# Changing an antibody Fv against exodeoxyribonuclease 7 small subunit

The target is exodeoxyribonuclease 7 small subunit from Betaproteobacteria.

Target sequence: MDDPPITDMKFEAALAELEAIVHGMEDGKLDLEASIAAYRRGQELMKHCQRQLADAEQQVRVLENGQFRDVDPDSLDDR

Starting Fv, numbered sequentially along each chain: VH: EVQLLESGGGLVQPGGSLRLSCAASGFLFRYYEMSWVRQAPGKGLEWVSAISKSGGSTYYADSVKGRFTISRDNSKNTLYLQMNSLRAEDTAVYYCAKQPFLMKFFDFWGQGTLVTVSS VL: DIVMTQSPDSLAVSLGERATINCKSSQSPLSPFFGQDILAWYQQKPGQPPKLLIYWASDRASGVPDRFSGSGSGTDFTLTISSLQAEDVAVYYCQQYYKNIFTFGQGTKVEIK

Modelled complex:
Amino acid sequence: MDDPPITDMKFEAALAELEAIVHGMEDGKLDLEASIAAYRRGQELMKHCQRQLADAEQQVRVLENGQFRDVDPDSLDDR
Amino acid sequence: EVQLLESGGGLVQPGGSLRLSCAASGFLFRYYEMSWVRQAPGKGLEWVSAISKSGGSTYYADSVKGRFTISRDNSKNTLYLQMNSLRAEDTAVYYCAKQPFLMKFFDFWGQGTLVTVSS
Amino acid sequence: DIVMTQSPDSLAVSLGERATINCKSSQSPLSPFFGQDILAWYQQKPGQPPKLLIYWASDRASGVPDRFSGSGSGTDFTLTISSLQAEDVAVYYCQQYYKNIFTFGQGTKVEIK
Repeated sequence: MDDPPITDMKFEAALAELEAIVHGMEDGKLDLEASIAAYRRGQELMKHCQRQLADAEQQVRVLENGQFRDVDPDSLDDR
Repeated sequence: EVQLLESGGGLVQPGGSLRLSCAASGFLFRYYEMSWVRQAPGKGLEWVSAISKSGGSTYYADSVKGRFTISRDNSKNTLYLQMNSLRAEDTAVYYCAKQPFLMKFFDFWGQGTLVTVSS
Repeated sequence: DIVMTQSPDSLAVSLGERATINCKSSQSPLSPFFGQDILAWYQQKPGQPPKLLIYWASDRASGVPDRFSGSGSGTDFTLTISSLQAEDVAVYYCQQYYKNIFTFGQGTKVEIK
């Protein structure tokens, strides 16, 4: 069964796979090749989940503070 | 900004019970593991308990197992600690502590709530 | 049971001088997945909650001045304050995680000589 590209994964599915990888590596039962593969996949999943979570939390901050309050027009060079 | 606000501390007699609450804001609470950490007057830090994101897994220091129960309500962004069969050695400031996403550190702490167990 | 021992218990250092705090654990805190030590340092000033200084043994938390650095591996770790400032007077704690248990060192009080 081929894994979907990480960029297409929903957050909850990506998180579930990441947690399984972390748990499996902590058990210490993978051979070297499997451990390297799990590590690489897990690192990509981690970055994906962290990015999505950070984006969602930033949007909550904007809504709580009123839209456009967190953007200083003078700090944007390409206006 | 991340805020953690503990409440529910107070004076209680040995054998009594107390329930602590921690109101969380400034982050998506349901995606973070949480802990309680306590500090007896003039003493060091002692980890008390931790809870998984969903609340499905809970962990306790040996000193409190069987007496304390950690829980959370993700719809209310609130962490709880139910403390039963309290003893004098449970006297401490109790901190609510947040762990970063999937990490085992405490990046934000509340101000703490004092629990005093005394006759 | 995991034991974390800090040394010294207290330390007096002149302003602008180096302060060094050691933390030794009975158990390596290395994470297989992260490839890093689950080892943190906290600063606590009187009447305040602890503040995270260092995580992954050597990474500074946001807003922490670069005079604070962490080092070490295996079971031996060090927090260094390269040039002690007046506001650095505090108690410092190391902390690790292993198999669902968090453990703190006993703390090291840093004072100005």

All structures and binding outcomes here are computed predictions, and none has been checked by experiment.

## The heavy-chain loops and light CDR-L1

Heavy Tyr31 touches target Phe11 and Leu53 and hydrogen-bonds to Glu12, while light Phe33 covers target Ile21, Val22, Met25, Gly42 and Gln43. Does heavy Y31L/light F33L leave affinity intact? No, predicted affinity drops sharply. The variant cannot be placed reliably on the target, so its contacts are unknown. Losing two aromatic rings may remove too much packing.

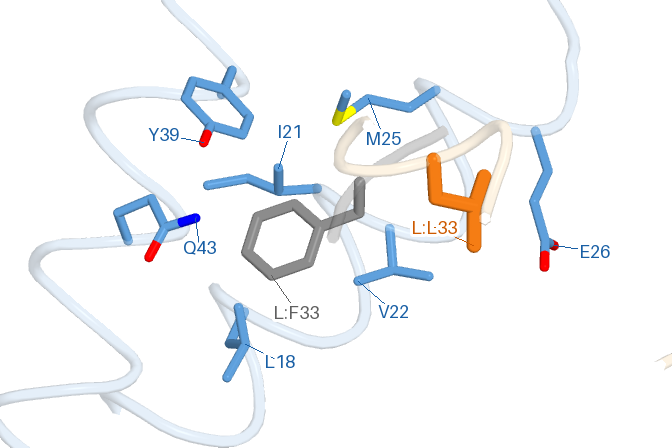
Light F33L near target Ile21, Val22, Met25 and Gln43, with the old side chain gray, the new one orange and target residues blue. Throughout, dashed lines are the polar contacts of just the one model drawn; the description keeps to bonds found in a majority of the models.

Heavy Tyr32 touches target Leu53 and hydrogen-bonds to Glu57, and heavy Lys53 lies against target Leu15 and forms a salt bridge with Glu19. What is the expected outcome of heavy Y32F/K53S? Probably improved binding, and this becomes the running best. The pose shifts: heavy Phe32 only grazes its partners, and heavy Ser53 hydrogen-bonds to target Glu19 through backbone and side chain. Heavy Glu33 now bonds to target His23 but sits near the like-charged Glu19. The short serine may allow a better fit, though neither change is tested alone.

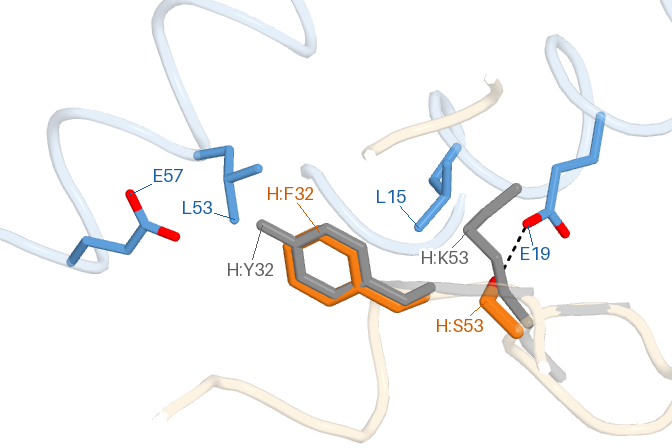
Heavy Y32F/K53S with target Leu15, Glu19, Leu53 and Glu57, the old binder laid onto the new pose.

Heavy Leu102 now touches target Leu18 and Glu19, while heavy Met103 has no lasting contact. What does heavy L102I/M103Q do to affinity? It is predicted to raise it, and both changes carry forward. Heavy Ile102 meets target Leu18 and Met46, and heavy Gln103 brushes that methionine. Isoleucine's branching may suit this nonpolar patch better.

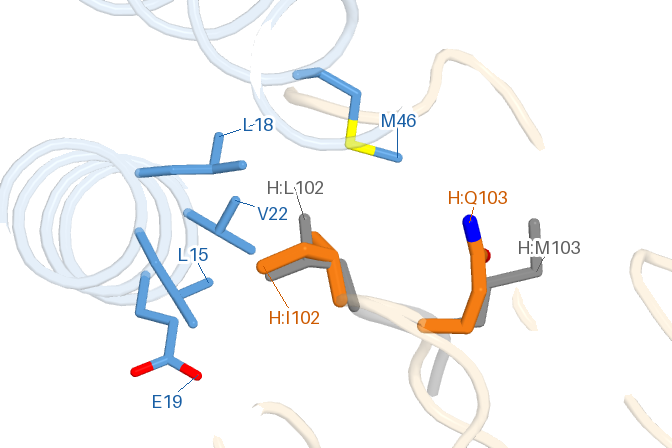
Heavy L102I/M103Q beside target Leu18, Glu19 and Met46.

Heavy Tyr31 contacts target Phe11, Glu12, Leu15 and Leu53, and heavy Ser53 bonds to target Glu19. If heavy Y31L/S53D were built, would it beat the running best? Probably not; it is predicted to fall far short. The leucine keeps only target Phe11 and Leu53, and the aspartate rests on Leu15 without the Glu19 bonds. Lost hydrogen bonds and an acid placed near a glutamate are both plausible costs.

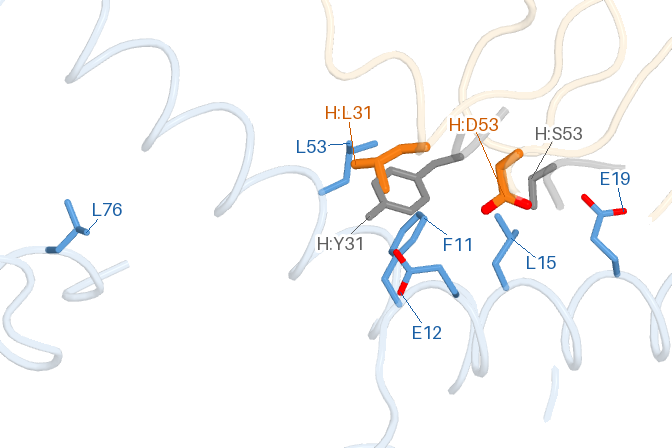
Heavy Y31L/S53D among target Phe11, Glu12, Leu15, Glu19 and Leu53.

## The target helix from Glu19 to Glu26

Heavy Glu33 lies against target Glu19 and bonds to His23. Light Pro32 touches target Met25 and Glu26, and light Tyr97 also meets that glutamate. Does heavy E33Q with light P32I/Y97F hurt or help? It helps predicted binding, giving a new running best. Heavy Gln33 stays against target Glu19, light Phe97 keeps target Glu26, and light Ile32 makes only glancing contact. Relief of charge repulsion is a likely reason, although the light-chain changes may contribute.

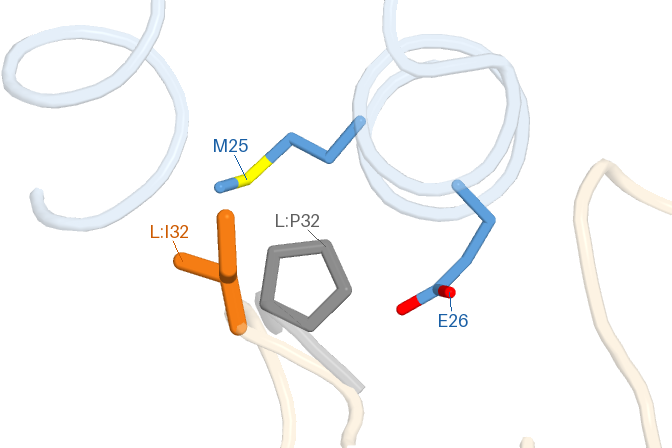
Light P32I beside target Met25 and Glu26.

Heavy Tyr31 bonds to target Glu12, heavy Lys104 grazes target Val22, and light Phe97 rests on target Glu26. Is affinity preserved by heavy Y31L/K104H with light F97I? No, computed affinity falls steeply. Heavy Leu31 retains only target Phe11 and Leu15, and light Ile97 loses contact. Heavy His104 reaches target His23, but that apparently cannot make up for the two lost rings.

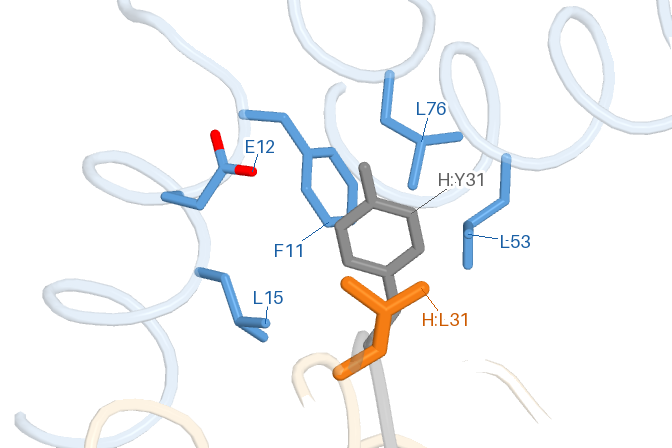
Heavy Y31L with target Phe11, Glu12, Leu15 and Leu53.

Heavy Ser53 bonds to target Glu19, heavy Ile102 touches target Leu15 and Leu18, and light Gln36 has no stable partner. What should we expect from heavy S53K/I102L with light Q36K? Probably much weaker binding. Heavy Lys53 regains its salt bridge to target Glu19, heavy Leu102 touches only target Leu18, and light Lys36 stays unengaged. The serine's close hydrogen bonds and the isoleucine's fit may together be worth more than a salt bridge.

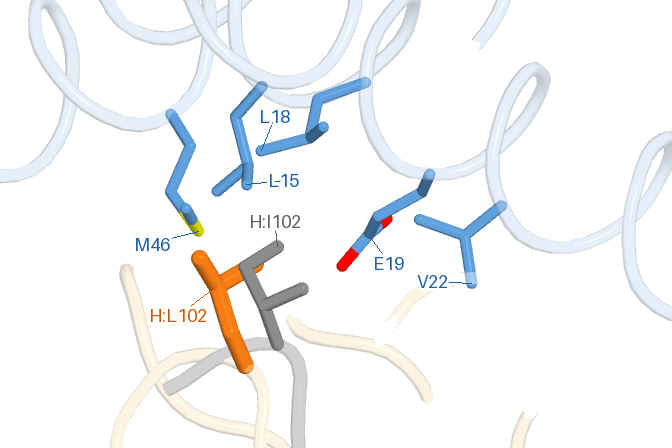
Heavy I102L near target Leu15, Leu18 and Met46.

## Heavy CDR-H2, CDR-H3 and the rim

Neither heavy Gln99 nor light Leu30 holds a contact with the target. How does heavy Q99L/light L30F affect affinity? It leaves predicted affinity about the same, and the running best stands. Neither replacement engages the target, which probably explains why the extra hydrophobic surface earns nothing.

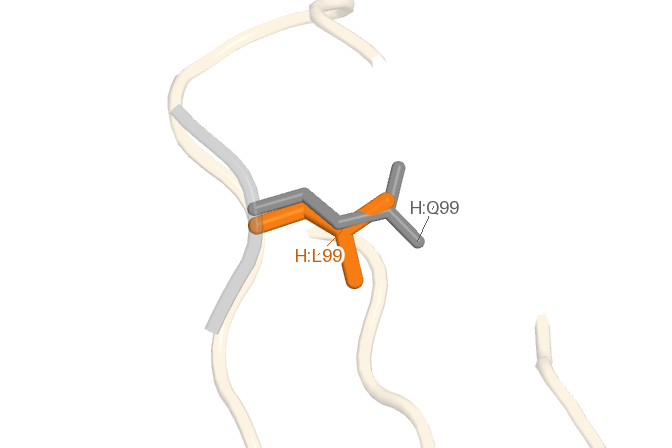
Heavy Q99L, with no target residue close enough to draw.

Heavy Gln33 touches target Glu19, which heavy Ser52 only brushes, and heavy Phe101 sits among target Phe11, Leu15, Cys49, Gln50 and Leu53. Would heavy Q33F/S52Y/F101Y outdo the running best? Probably not; modelled binding is far weaker. The first two new rings meet target Glu19, and heavy Tyr101 bonds to the backbone of target Met46 but leaves Leu15. Meanwhile heavy Tyr31 loses target Glu12 and Leu15. The added bulk may displace useful contacts even as it creates others.

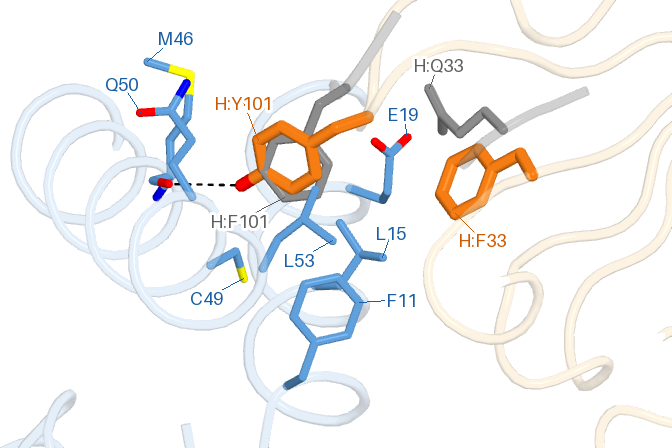
Heavy Q33F/F101Y with target Phe11, Leu15, Glu19, Met46 and Leu53.

Heavy Ser52 skims target Glu19, and heavy Tyr59 leans on target His23. Does heavy S52Y/Y59M hurt or help? Neither, by prediction, so it is not kept. Heavy Tyr52 touches target Glu19 and bonds to His23, and heavy Met59 keeps the histidine contact. Packing lost by heavy Gln33 and Ile102 may offset the gains.

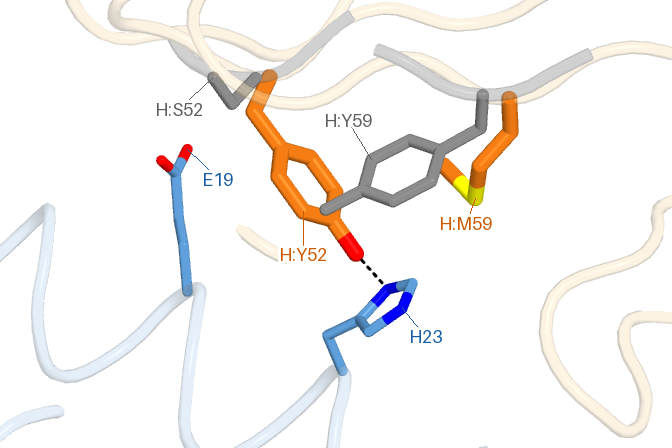
Heavy S52Y/Y59M beside target Glu19 and His23.

Heavy Arg30 has no persistent contact, while heavy Ser52 and light Ile38 just reach target Glu19 and Glu26, respectively. Does heavy R30K/S52A with light I38M leave affinity intact? Yes, predicted affinity is about level, and the running best stays. Heavy Ala52 still brushes target Glu19, and the other two make no lasting contact. These rim positions seem to contribute little.

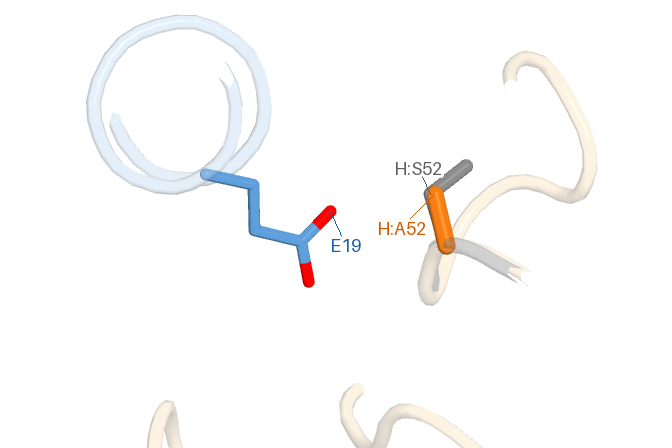
Heavy S52A next to target Glu19.

Heavy Phe101 fills the patch around target Phe11, Leu15 and Leu53. Light Phe97 lies against target Glu26, which light Ile38 grazes. What is the expected result of heavy F101H with light I38V/F97I? Probably greatly diminished binding. Heavy His101 keeps only target Leu53, and both light-chain replacements lose touch. A smaller, polar ring likely fills this mostly nonpolar patch poorly, though the light-chain losses may also count.

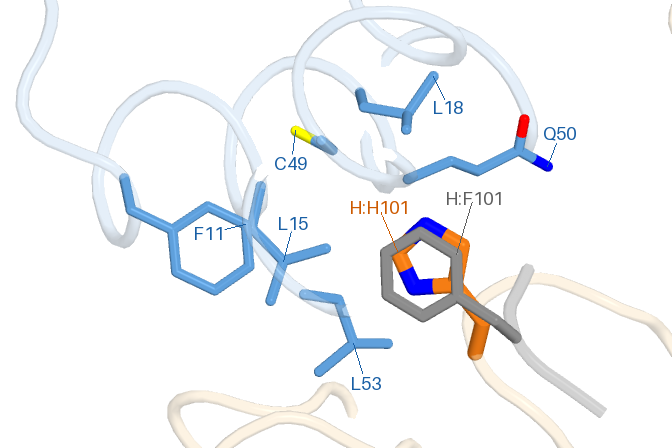
Heavy F101H among target Phe11, Leu15, Cys49, Gln50 and Leu53.

## The first loop of each chain

Heavy Tyr31 and Ser53 bond to target Glu12 and Glu19, respectively, and light Phe33 spans target Val22, Met25, Gly42, Gln43 and Met46. What does heavy Y31W/S53D with light F33I do to affinity? It lowers predicted affinity greatly. No dependable binding arrangement emerges, so contacts cannot explain the loss or assign it to one change.

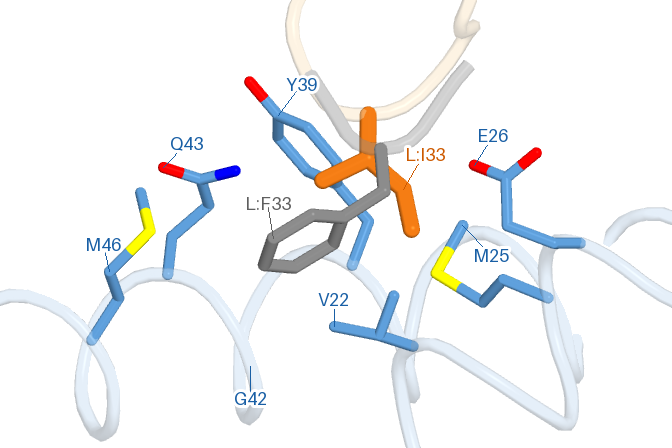
Light F33I near target Val22, Met25, Gln43 and Met46, the variant laid onto the earlier design's pose.

Heavy Leu28 rests on target Ala56 and Glu57, and light Ile38 skims target Glu26. Would heavy L28D/light I38K, once built, beat the running best? Probably not; it is expected to trail badly. Light Lys38 gains a salt bridge to target Glu26, but heavy Asp28 disengages and heavy Tyr31 loses its bond to target Glu12. Replacing a nonpolar contact with an acid near target Glu57 may unsettle the loop.

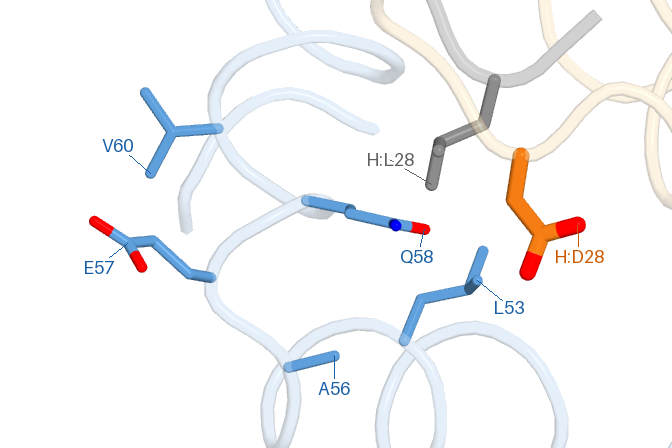
Heavy L28D near target Leu53, Ala56, Glu57 and Val60.

Heavy Phe32 touches target Leu53, heavy Gln33 touches target Glu19, and light Ile32 brushes target Met25, Glu26 and Tyr39. Does heavy F32Y/Q33E with light I32G hurt or help? It hurts predicted binding severely. Heavy Tyr32 and Glu33 gain hydrogen bonds to target Glu57 and His23, and light Gly32 keeps the faint contacts. However, an acid again sits beside target Glu19, and light Phe33 loses target Met46. Repulsion and looser packing may outweigh the added bonds.

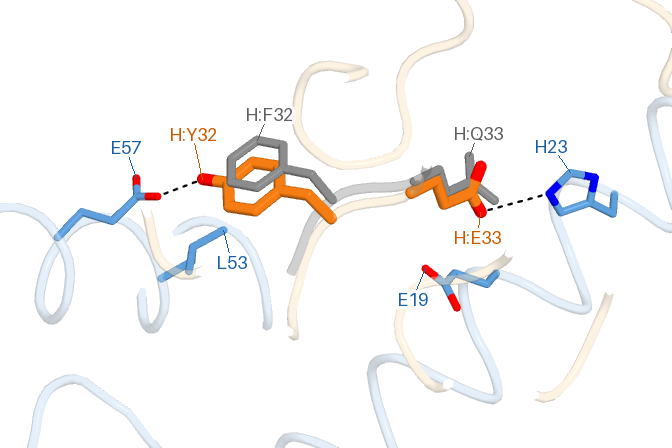
Heavy F32Y/Q33E with target Glu19, His23, Leu53 and Glu57.

Heavy Leu28 meets target Ala56 and Glu57, heavy Ile102 meets target Leu15 and Leu18, and light Ile32 grazes target Met25, Glu26 and Tyr39. Does affinity hold up under heavy L28G/I102L with light I32V? No, predicted affinity drops. Heavy Gly28 loses contact, heavy Leu102 trades target Leu15 for Met46, and light Val32 changes little. Heavy Tyr31 also leaves target Glu12 and Leu15, suggesting that heavy Leu28 may help seat its loop.

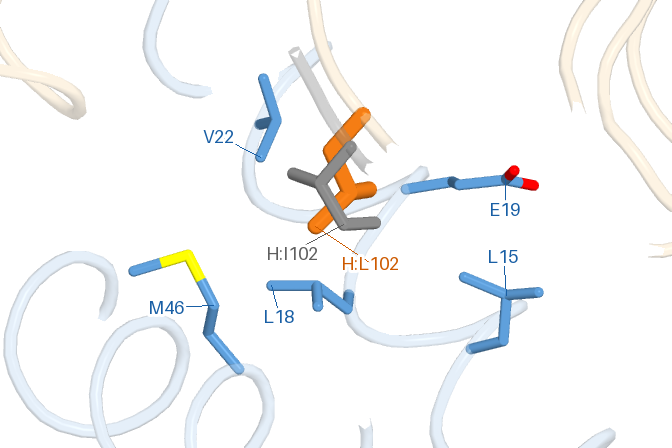
Heavy I102L beside target Leu15, Leu18, Val22 and Met46.

## The whole interface

The best design carries heavy Y32F/E33Q/K53S/L102I/M103Q and light P32I/Y97F. It is predicted to bind far better than the starting Fv, with a confidently modelled interface.

Final sequence: VH: EVQLLESGGGLVQPGGSLRLSCAASGFLFRYFQMSWVRQAPGKGLEWVSAISSSGGSTYYADSVKGRFTISRDNSKNTLYLQMNSLRAEDTAVYYCAKQPFIQKFFDFWGQGTLVTVSS VL: DIVMTQSPDSLAVSLGERATINCKSSQSPLSIFFGQDILAWYQQKPGQPPKLLIYWASDRASGVPDRFSGSGSGTDFTLTISSLQAEDVAVYYCQQFYKNIFTFGQGTKVEIK

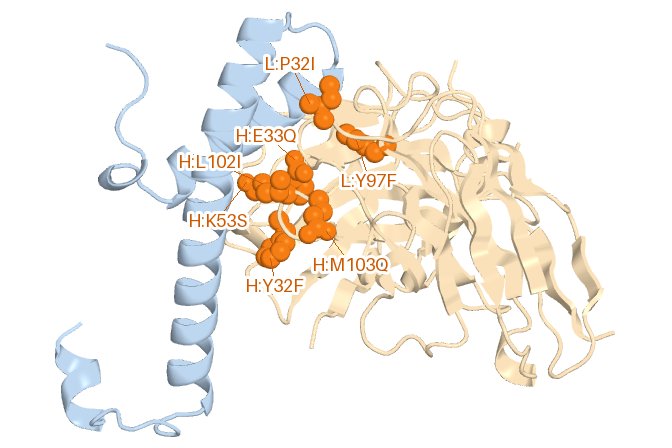
The final complex, with the target pale blue, the binder pale orange and side chains that differ from the start as orange spheres.

Every variant combines changes, so preferences at single positions are inferences. The predictions favor aromatic rings on the target's nonpolar helical surface. Heavy Phe101 and Tyr31 cover target Phe11, Leu15 and Leu53, with the tyrosine also bonding to Glu12, and light Phe33 covers target Val22, Met25 and Met46. Aliphatic side chains support them: heavy Ile102 at target Leu15 and Leu18, and heavy Leu28 at target Ala56 and Glu57.

Near the target's glutamates, the predictions favor neutral partners: small, polar heavy Ser53 and uncharged heavy Gln33 at target Glu19, and the ring of light Phe97 at target Glu26. Heavy position 52 appears tolerant of size. The predictions disfavor variants with acids at heavy 28, 33 or 53, or with the main aromatic residues replaced, even when they gain a salt bridge or hydrogen bond.